Target, an Actinomycetota methylated-DNA--[protein]-cysteine S-methyltransferase: MAPDLSLGFTSVPTPLGELTIVATDDGIVASGFPADRGSFLAGVEERVGGRAARAERALAAAREDARAYFARTVRAFAVPADPRSAGTPFTRAVYEATIAVPYGELRTYGDVAAAAGRPRAWRAAGHALRVCPIELWIPCHRVVPAGPGFGTYGGHPERREFLLRLEGAI

Starting nanobody: EVQLVESGGGLVQAGGSLRLSCAASGFTFGYARMGWYRQAPGKQRVVVASILNDGYTKYPDSVKGRFTISRDNAKNTVYLQMNSLKPEDTAVYYCAKLLLISGRADHWGQGTQVTVSS

Computed backbone of the complex, before any changes:
Amino acid sequence: MAPDLSLGFTSVPTPLGELTIVATDDGIVASGFPADRGSFLAGVEERVGGRAARAERALAAAREDARAYFARTVRAFAVPADPRSAGTPFTRAVYEATIAVPYGELRTYGDVAAAAGRPRAWRAAGHALRVCPIELWIPCHRVVPAGPGFGTYGGHPERREFLLRLEGAI
Amino acid sequence: EVQLVESGGGLVQAGGSLRLSCAASGFTFGYARMGWYRQAPGKQRVVVASILNDGYTKYPDSVKGRFTISRDNAKNTVYLQMNSLKPEDTAVYYCAKLLLISGRADHWGQGTQVTVSS
């Protein structure tokens, strides 16, 4: 289990709502747009261990990464992702392959499954991307199902469409 | 691999000044917390300055007002300006990379000797 007191959090307004960002000493361990920040933080604490304390100054660079991304002034983040909450080596490999997808480009679930070493496991890759723990820092929005459209992944297809249009991928 | 290389140490008279530099590589410098520590003979290594990625600084009372840490993110470099030096400032000075949330040092340079004569 990760030690207590190693989790910090911050929030930053974005065009998609308030982004909540949680980090360990190794980087961003979770991020998203929860309706209830308290429940989001409790879920992260359960998954990775420890208690999340507000860390505004320590995470100023993470807030600037988000602001600059939405302002379209950067294409990459200064703070790294910490994908420690990936439940299996394959899920970890899916997230690492997803991190490698360049800004403004798309991949399919099959592309990412192949890059993760299991080309036939595209349904498992799709599941990992639907439950993406670190929105933006793991660019899960860049990985879509084969065929027309962007899928209905996560119940919030409008958020993924927004991000893809922001990047010029569509 | 994280590398931290200090320079600028030497012998100086009490009341004098020195500026230490630390060249950093092997990590994304712009998000990192950095610090300067010192270790006098027979003593524990202790912090004398720290700086967050946004430029916020902290100092212990023993050096506050005399030491200034700064950073140049374009050059991946951290500095320690030391003024009004005293013989008790004699130590090996180490640059450190600090962990993002906990603030503990996880990597050190090899150190640079500062000797302050009376």

The site spans several target strands and loops beside a helix. In the binder's CDR3, Ile101 nestles among target Ser6, Leu7, Gly8, Ala23, Thr24, Asp25 and Leu59, while Leu99, Leu100 and Ser102 gather around that same aspartate. In CDR2, Leu52 and Tyr56 lie against target Arg57, with which binder Asp54 forms a salt bridge. Tyr31 of CDR1 rests on target Val79 and Pro80. Numbering is sequential along each chain, not by antibody convention.

All structures and shifts in binding here are computed rather than measured. Each design modifies the best so far, the baseline, and its changes carry forward only if it replaces that baseline.

Asn53→Arg/Leu99→Ile is predicted to bind far more weakly. Binder Asn53 originally grazes target Arg57, Ala58 and Ala61, so an arginine might crowd the spot or repel Arg57. The variant cannot be placed reliably, however, so this is conjecture.

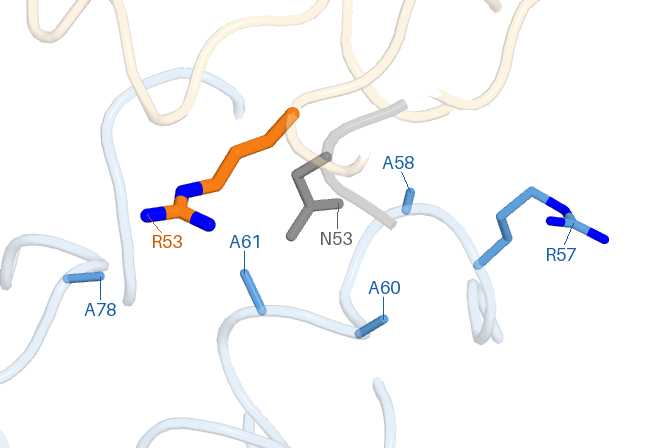
Asn53→Arg near target Arg57, Ala58 and Ala61, with the old side chain gray, the new orange and target residues blue. Each close-up shows one of several predicted models, with close polar atoms joined by dashes; a bond that most other predictions lack is treated as absent in the text.

Asp54→Arg/Leu99→Met is inferior by the score. The methionine still meets target Asp25, but binder position 54 trades its salt bridge with target Arg57 for contact with Ala60 and Glu64 on the helix. Losing that charge pair is the likelier cost.

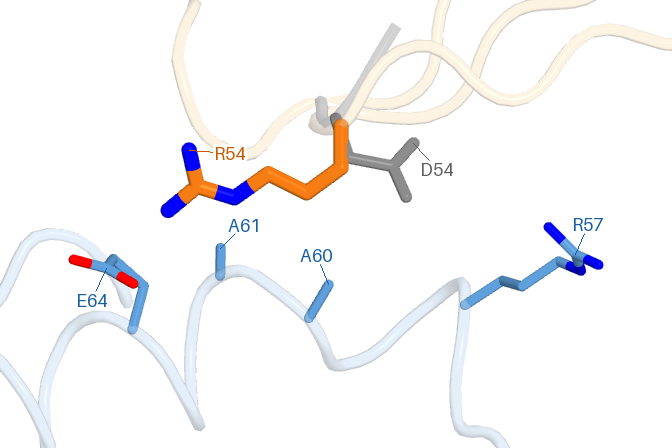
Asp54→Arg beside target Arg57, Ala60 and Glu64.

With Leu99→His/Ile101→His, the modelled interface deteriorates sharply, and no dependable pose emerges. A flat, polar imidazole probably fits poorly where binder Ile101 sits against the target strands, though either histidine could contribute.

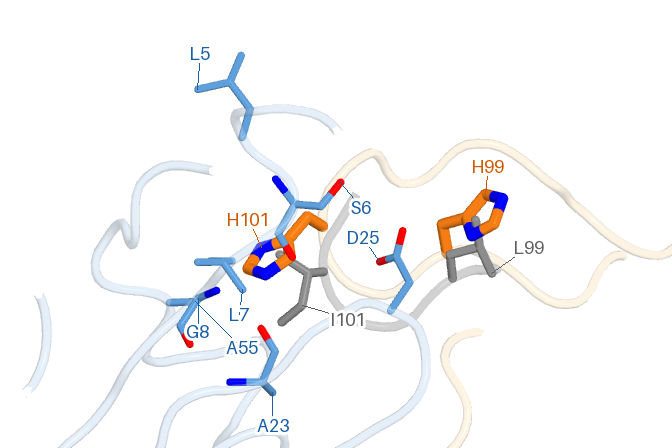
Leu99→His/Ile101→His laid onto the baseline pose, near target Ser6, Leu7 and Asp25.

Tyr56→Gln/Leu100→Lys is expected to be a much weaker binder. Its placement is uncertain, but it removes the ring beside target Arg57 and the leucine beside target Asp25. Offering that aspartate a positive charge apparently does not compensate.

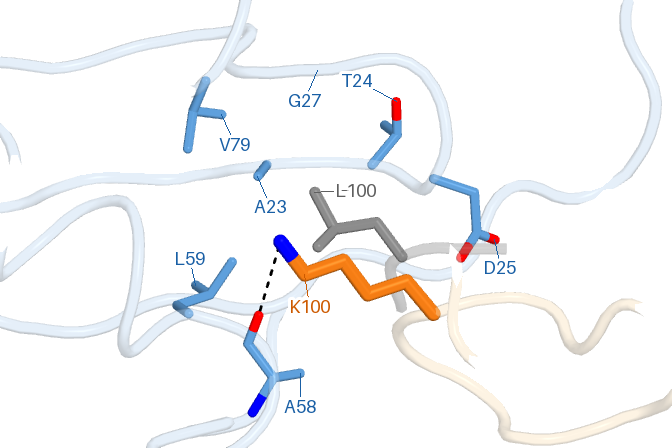
Leu100→Lys near target Asp25, Ala58 and Leu59.

Weaker binding is predicted for Tyr31→Thr/Tyr56→Arg. The threonine touches target Ala61, Ala78 and Val79 but misses Pro80. Binder Arg56 puts a like charge beside target Arg57, and binder Asp54 loses its salt bridge, suggesting that repulsion unsettles CDR2.

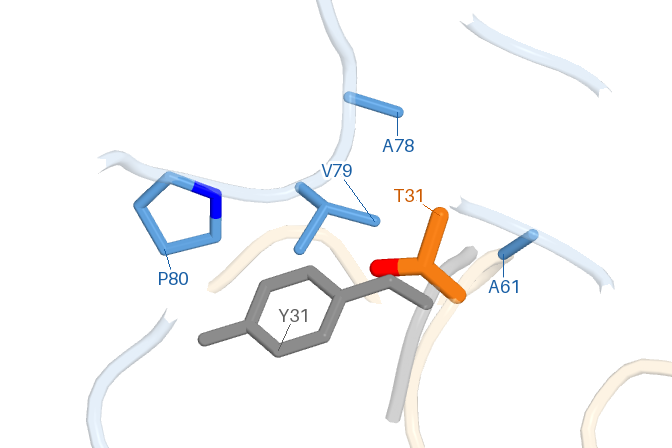
Tyr31→Thr among target Ala61, Ala78, Val79 and Pro80.

Thr28→Arg/Tyr31→Arg scores below the baseline. Both arginines reach target Ala78, and binder Arg31 forms a salt bridge with target Asp65. The tyrosine's contacts with target Val79 and Pro80 disappear, and covering that nonpolar patch may be worth more than the new ion pair.

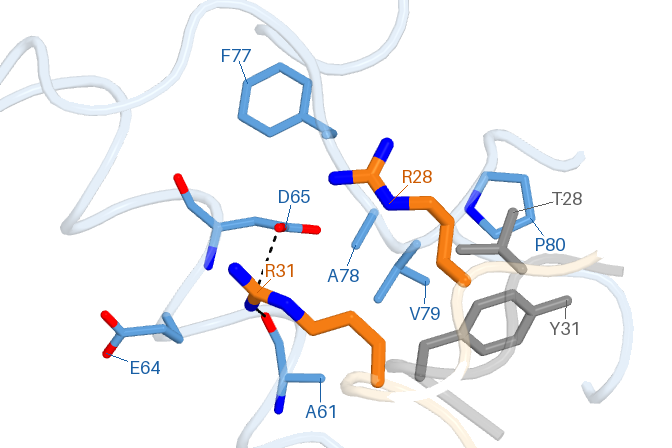
Thr28→Arg/Tyr31→Arg with target Asp65, Ala78, Val79 and Pro80.

Gly30→Ser/Leu99→Lys is predicted to bind more tightly and becomes the baseline. The serine just brushes target Ala78, while the lysine keeps the contact with target Asp25 without forming a salt bridge. Binder Asn53 now settles against target Ala61, and binder Leu100 against target Leu59. The gain may reflect better seating overall, but neither change can be credited alone.

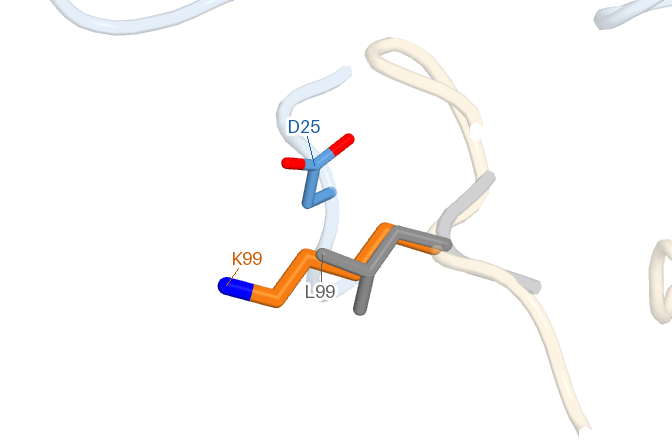
Leu99→Lys beside target Asp25.

Asn53→Val/Tyr56→Glu is far inferior by the score. In the baseline, binder Asn53 hydrogen-bonds to the backbone of target Ala58 and Ala61; a valine side chain cannot, and it makes no lasting contact. The glutamate gains a salt bridge with target Arg57, but binder Tyr31 shifts from target Val79 and Pro80 to the helix. Those disruptions seem to outweigh the added attraction.

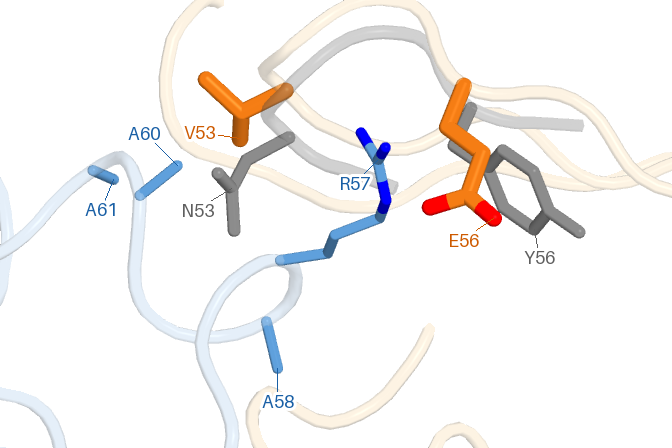
Asn53→Val/Tyr56→Glu near target Arg57, Ala58 and Ala61.

Asp54→Trp/Leu100→His makes the modelled interface much worse. With no trustworthy pose, we know only what is removed: the carboxylate paired with target Arg57 and the leucine lying against target Asp25 and Leu59.

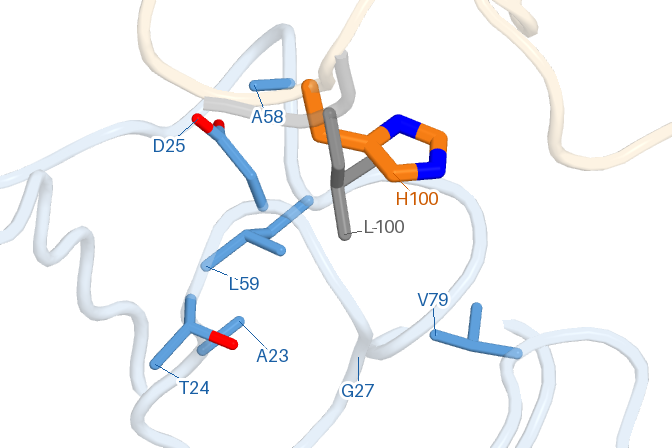
Leu100→His laid onto the baseline pose, near target Asp25 and Leu59.

For Leu100→Ile/Ile101→Val, predicted binding falls steeply. Binder Ile100 gains a backbone hydrogen bond to target Asp25 and touches target Ala58 instead of Leu59. Binder Val101 keeps its backbone bond but packs against only target Ser6 and Leu7. Both changes preserve hydrophobicity, so length and branching appear to matter here.

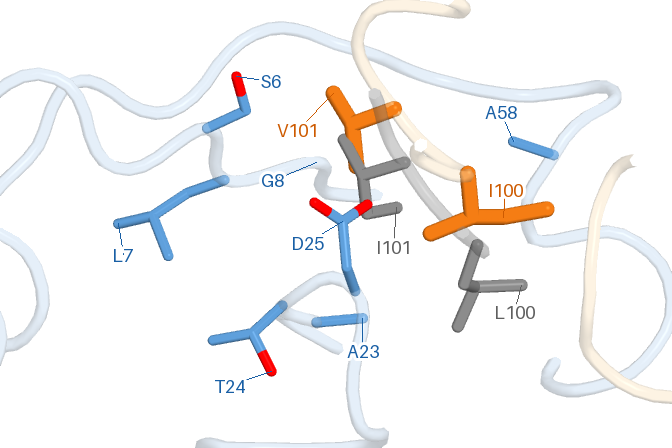
Leu100→Ile/Ile101→Val with target Ser6, Leu7, Asp25 and Ala58.

Lys99→Tyr/Ile101→Thr is expected to be a far weaker binder. No convincing arrangement is found, leaving the new contacts unknown. A smaller, polar threonine plausibly fills the isoleucine's niche badly, although the tyrosine may also interfere.

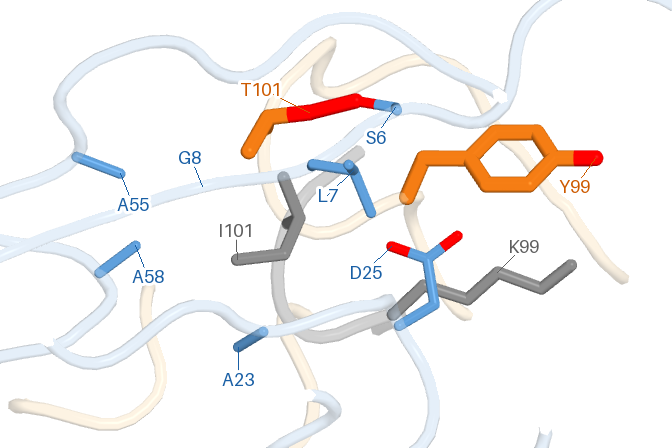
Lys99→Tyr/Ile101→Thr near target Ser6, Ala23 and Asp25.

The modelled interface deteriorates badly with Leu52→Tyr/Ile101→Leu. The tyrosine retains target Arg57 and adds Ala58, whereas binder Leu101 misses target Ala23 and Leu59. Binder Leu100 also leaves Leu59, and binder Asn53 stops packing against target Ala61. Moving a single methyl branch may therefore reseat the binder, though that change is not isolated.

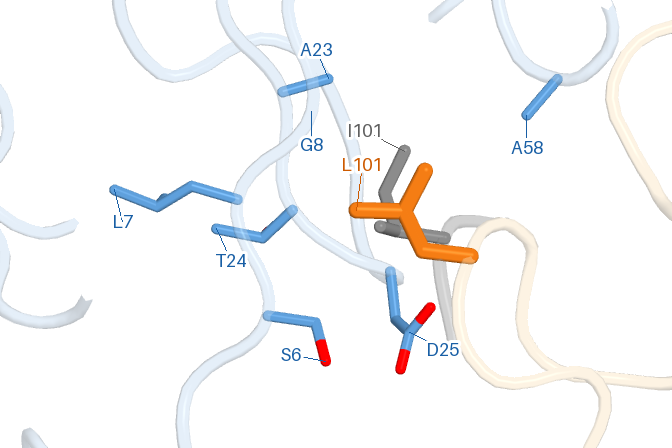
Ile101→Leu among target Ser6, Gly8, Ala23 and Asp25.

Tyr56→Pro/Ile101→Val scores far below the baseline. Proline hardly reaches target Arg57, and binder Asp54 loses its salt bridge, perhaps because the tyrosine helps position the arginine. The shorter valine again covers less of the target, this time Ser6, Ala23 and Thr24.

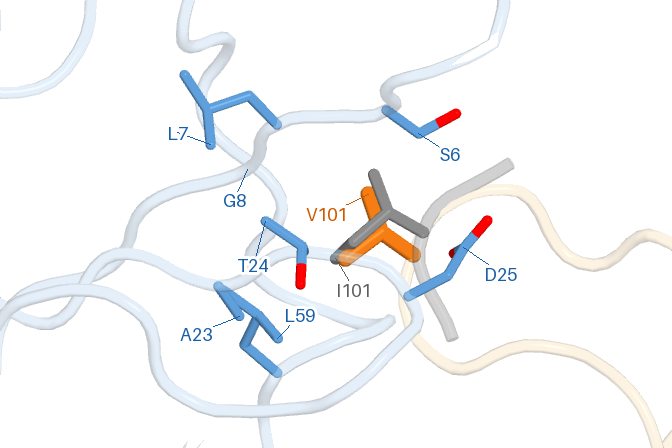
Ile101→Val with target Ser6, Ala23, Thr24 and Leu59.

Leu52→Tyr/Asn53→His is expected to be a stronger binder, and both changes are kept. Binder Tyr52 stays against target Arg57, while binder His53 lies on target Ala60 and Ala61 and hydrogen-bonds to Glu64, replacing the asparagine's bonds to the target backbone. Binder Ile101 loses target Leu7. The new hold on the helix is the most visible explanation, but the tyrosine may share the credit.

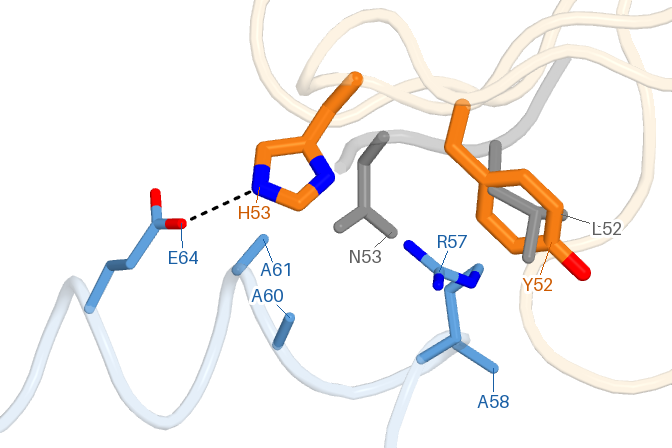
Leu52→Tyr/Asn53→His beside target Arg57, Ala60, Ala61 and Glu64.

With Lys99→Gly/Ser102→Thr, the modelled interface improves, giving a new baseline. Glycine nearly gives up contact with target Asp25, but threonine keeps the serine's hydrogen bonds to it and adds packing. The backbone of binder Leu100 now bonds to Asp25 too, perhaps because glycine lets the loop adjust. The gain comes despite binder Ile101 losing its packing against Asp25 and binder Asp106 approaching the like-charged target Asp26.

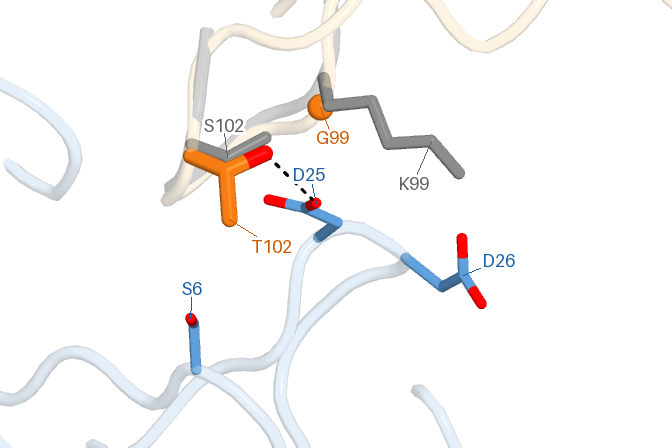
Lys99→Gly/Ser102→Thr near target Ser6, Asp25 and Asp26.

Tyr52→Asp/Leu100→Glu is predicted to bind much more weakly. Its position on the target is unresolved. It removes the ring covering target Arg57 and Ala58, and a glutamate between acidic Asp25 and nonpolar Leu59 of the target is probably unfavorable.

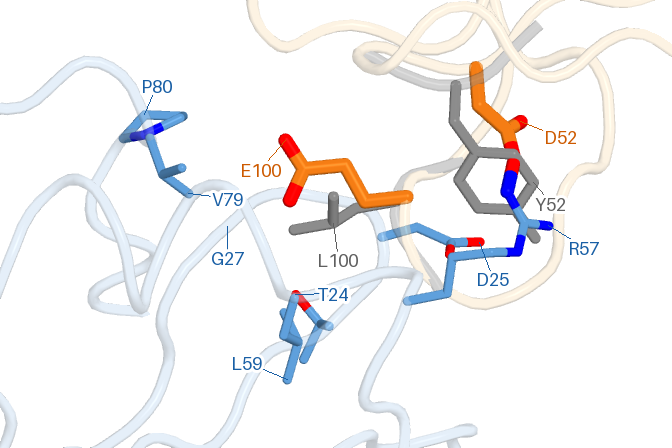
Tyr52→Asp/Leu100→Glu with target Asp25, Arg57 and Leu59.

His53→Arg/Leu100→Lys is greatly inferior by the score. The arginine merely skims target Ala61 and loses the bond to Glu64, while the lysine retains only a backbone hydrogen bond to target Asp25. Binder Tyr31 also leaves target Val79 and Pro80, suggesting that these long, charged side chains disturb the wider fit.

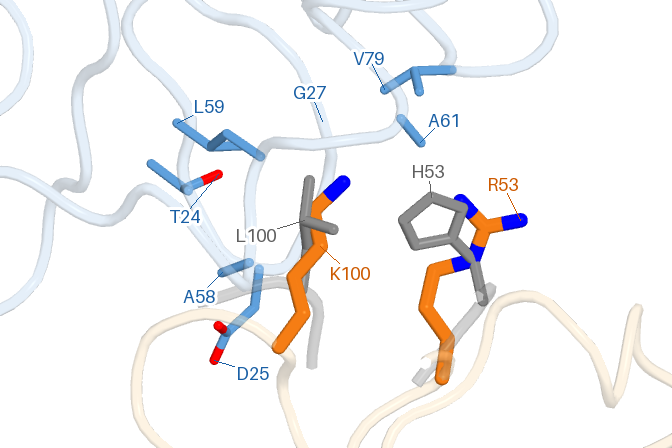
His53→Arg/Leu100→Lys near target Asp25, Leu59 and Ala61.

The best design overall carries Gly30→Ser/Leu52→Tyr/Asn53→His/Leu99→Gly/Ser102→Thr. Its interface is modelled with confidence, and it is predicted to bind far more tightly than the starting nanobody.

Final sequence: EVQLVESGGGLVQAGGSLRLSCAASGFTFSYARMGWYRQAPGKQRVVVASIYHDGYTKYPDSVKGRFTISRDNAKNTVYLQMNSLKPEDTAVYYCAKLGLITGRADHWGQGTQVTVSS

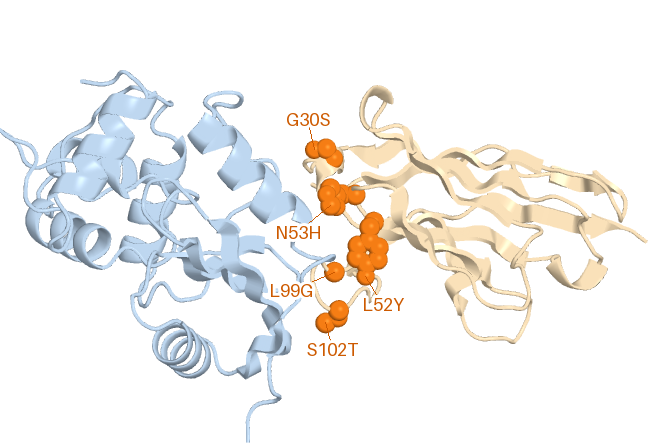
The final complex, with the target pale blue, the binder pale orange and side chains that differ from the start as orange spheres.

The predictions favor a binder that keeps Leu100 and Ile101 as a precisely shaped hydrophobic pair by target Leu59 and the strands. Every design replacing either fares much worse, even with similar side chains, though always with two changes at once. Around target Asp25, they favor hydrogen bonds from the CDR3 backbone and a small hydroxyl residue at 102, best seen with Thr102 and Gly99 together.

In CDR2, the preferred arrangement has Asp54 paired with target Arg57, tyrosines at 52 and 56 against that arginine, and His53 reaching target Glu64. In CDR1, it has aromatic Tyr31 over target Val79 and Pro80. The predictions argue against arginine at binder positions 53, 54 and 56, against charge at 100, and against giving up existing packing to gain a salt bridge.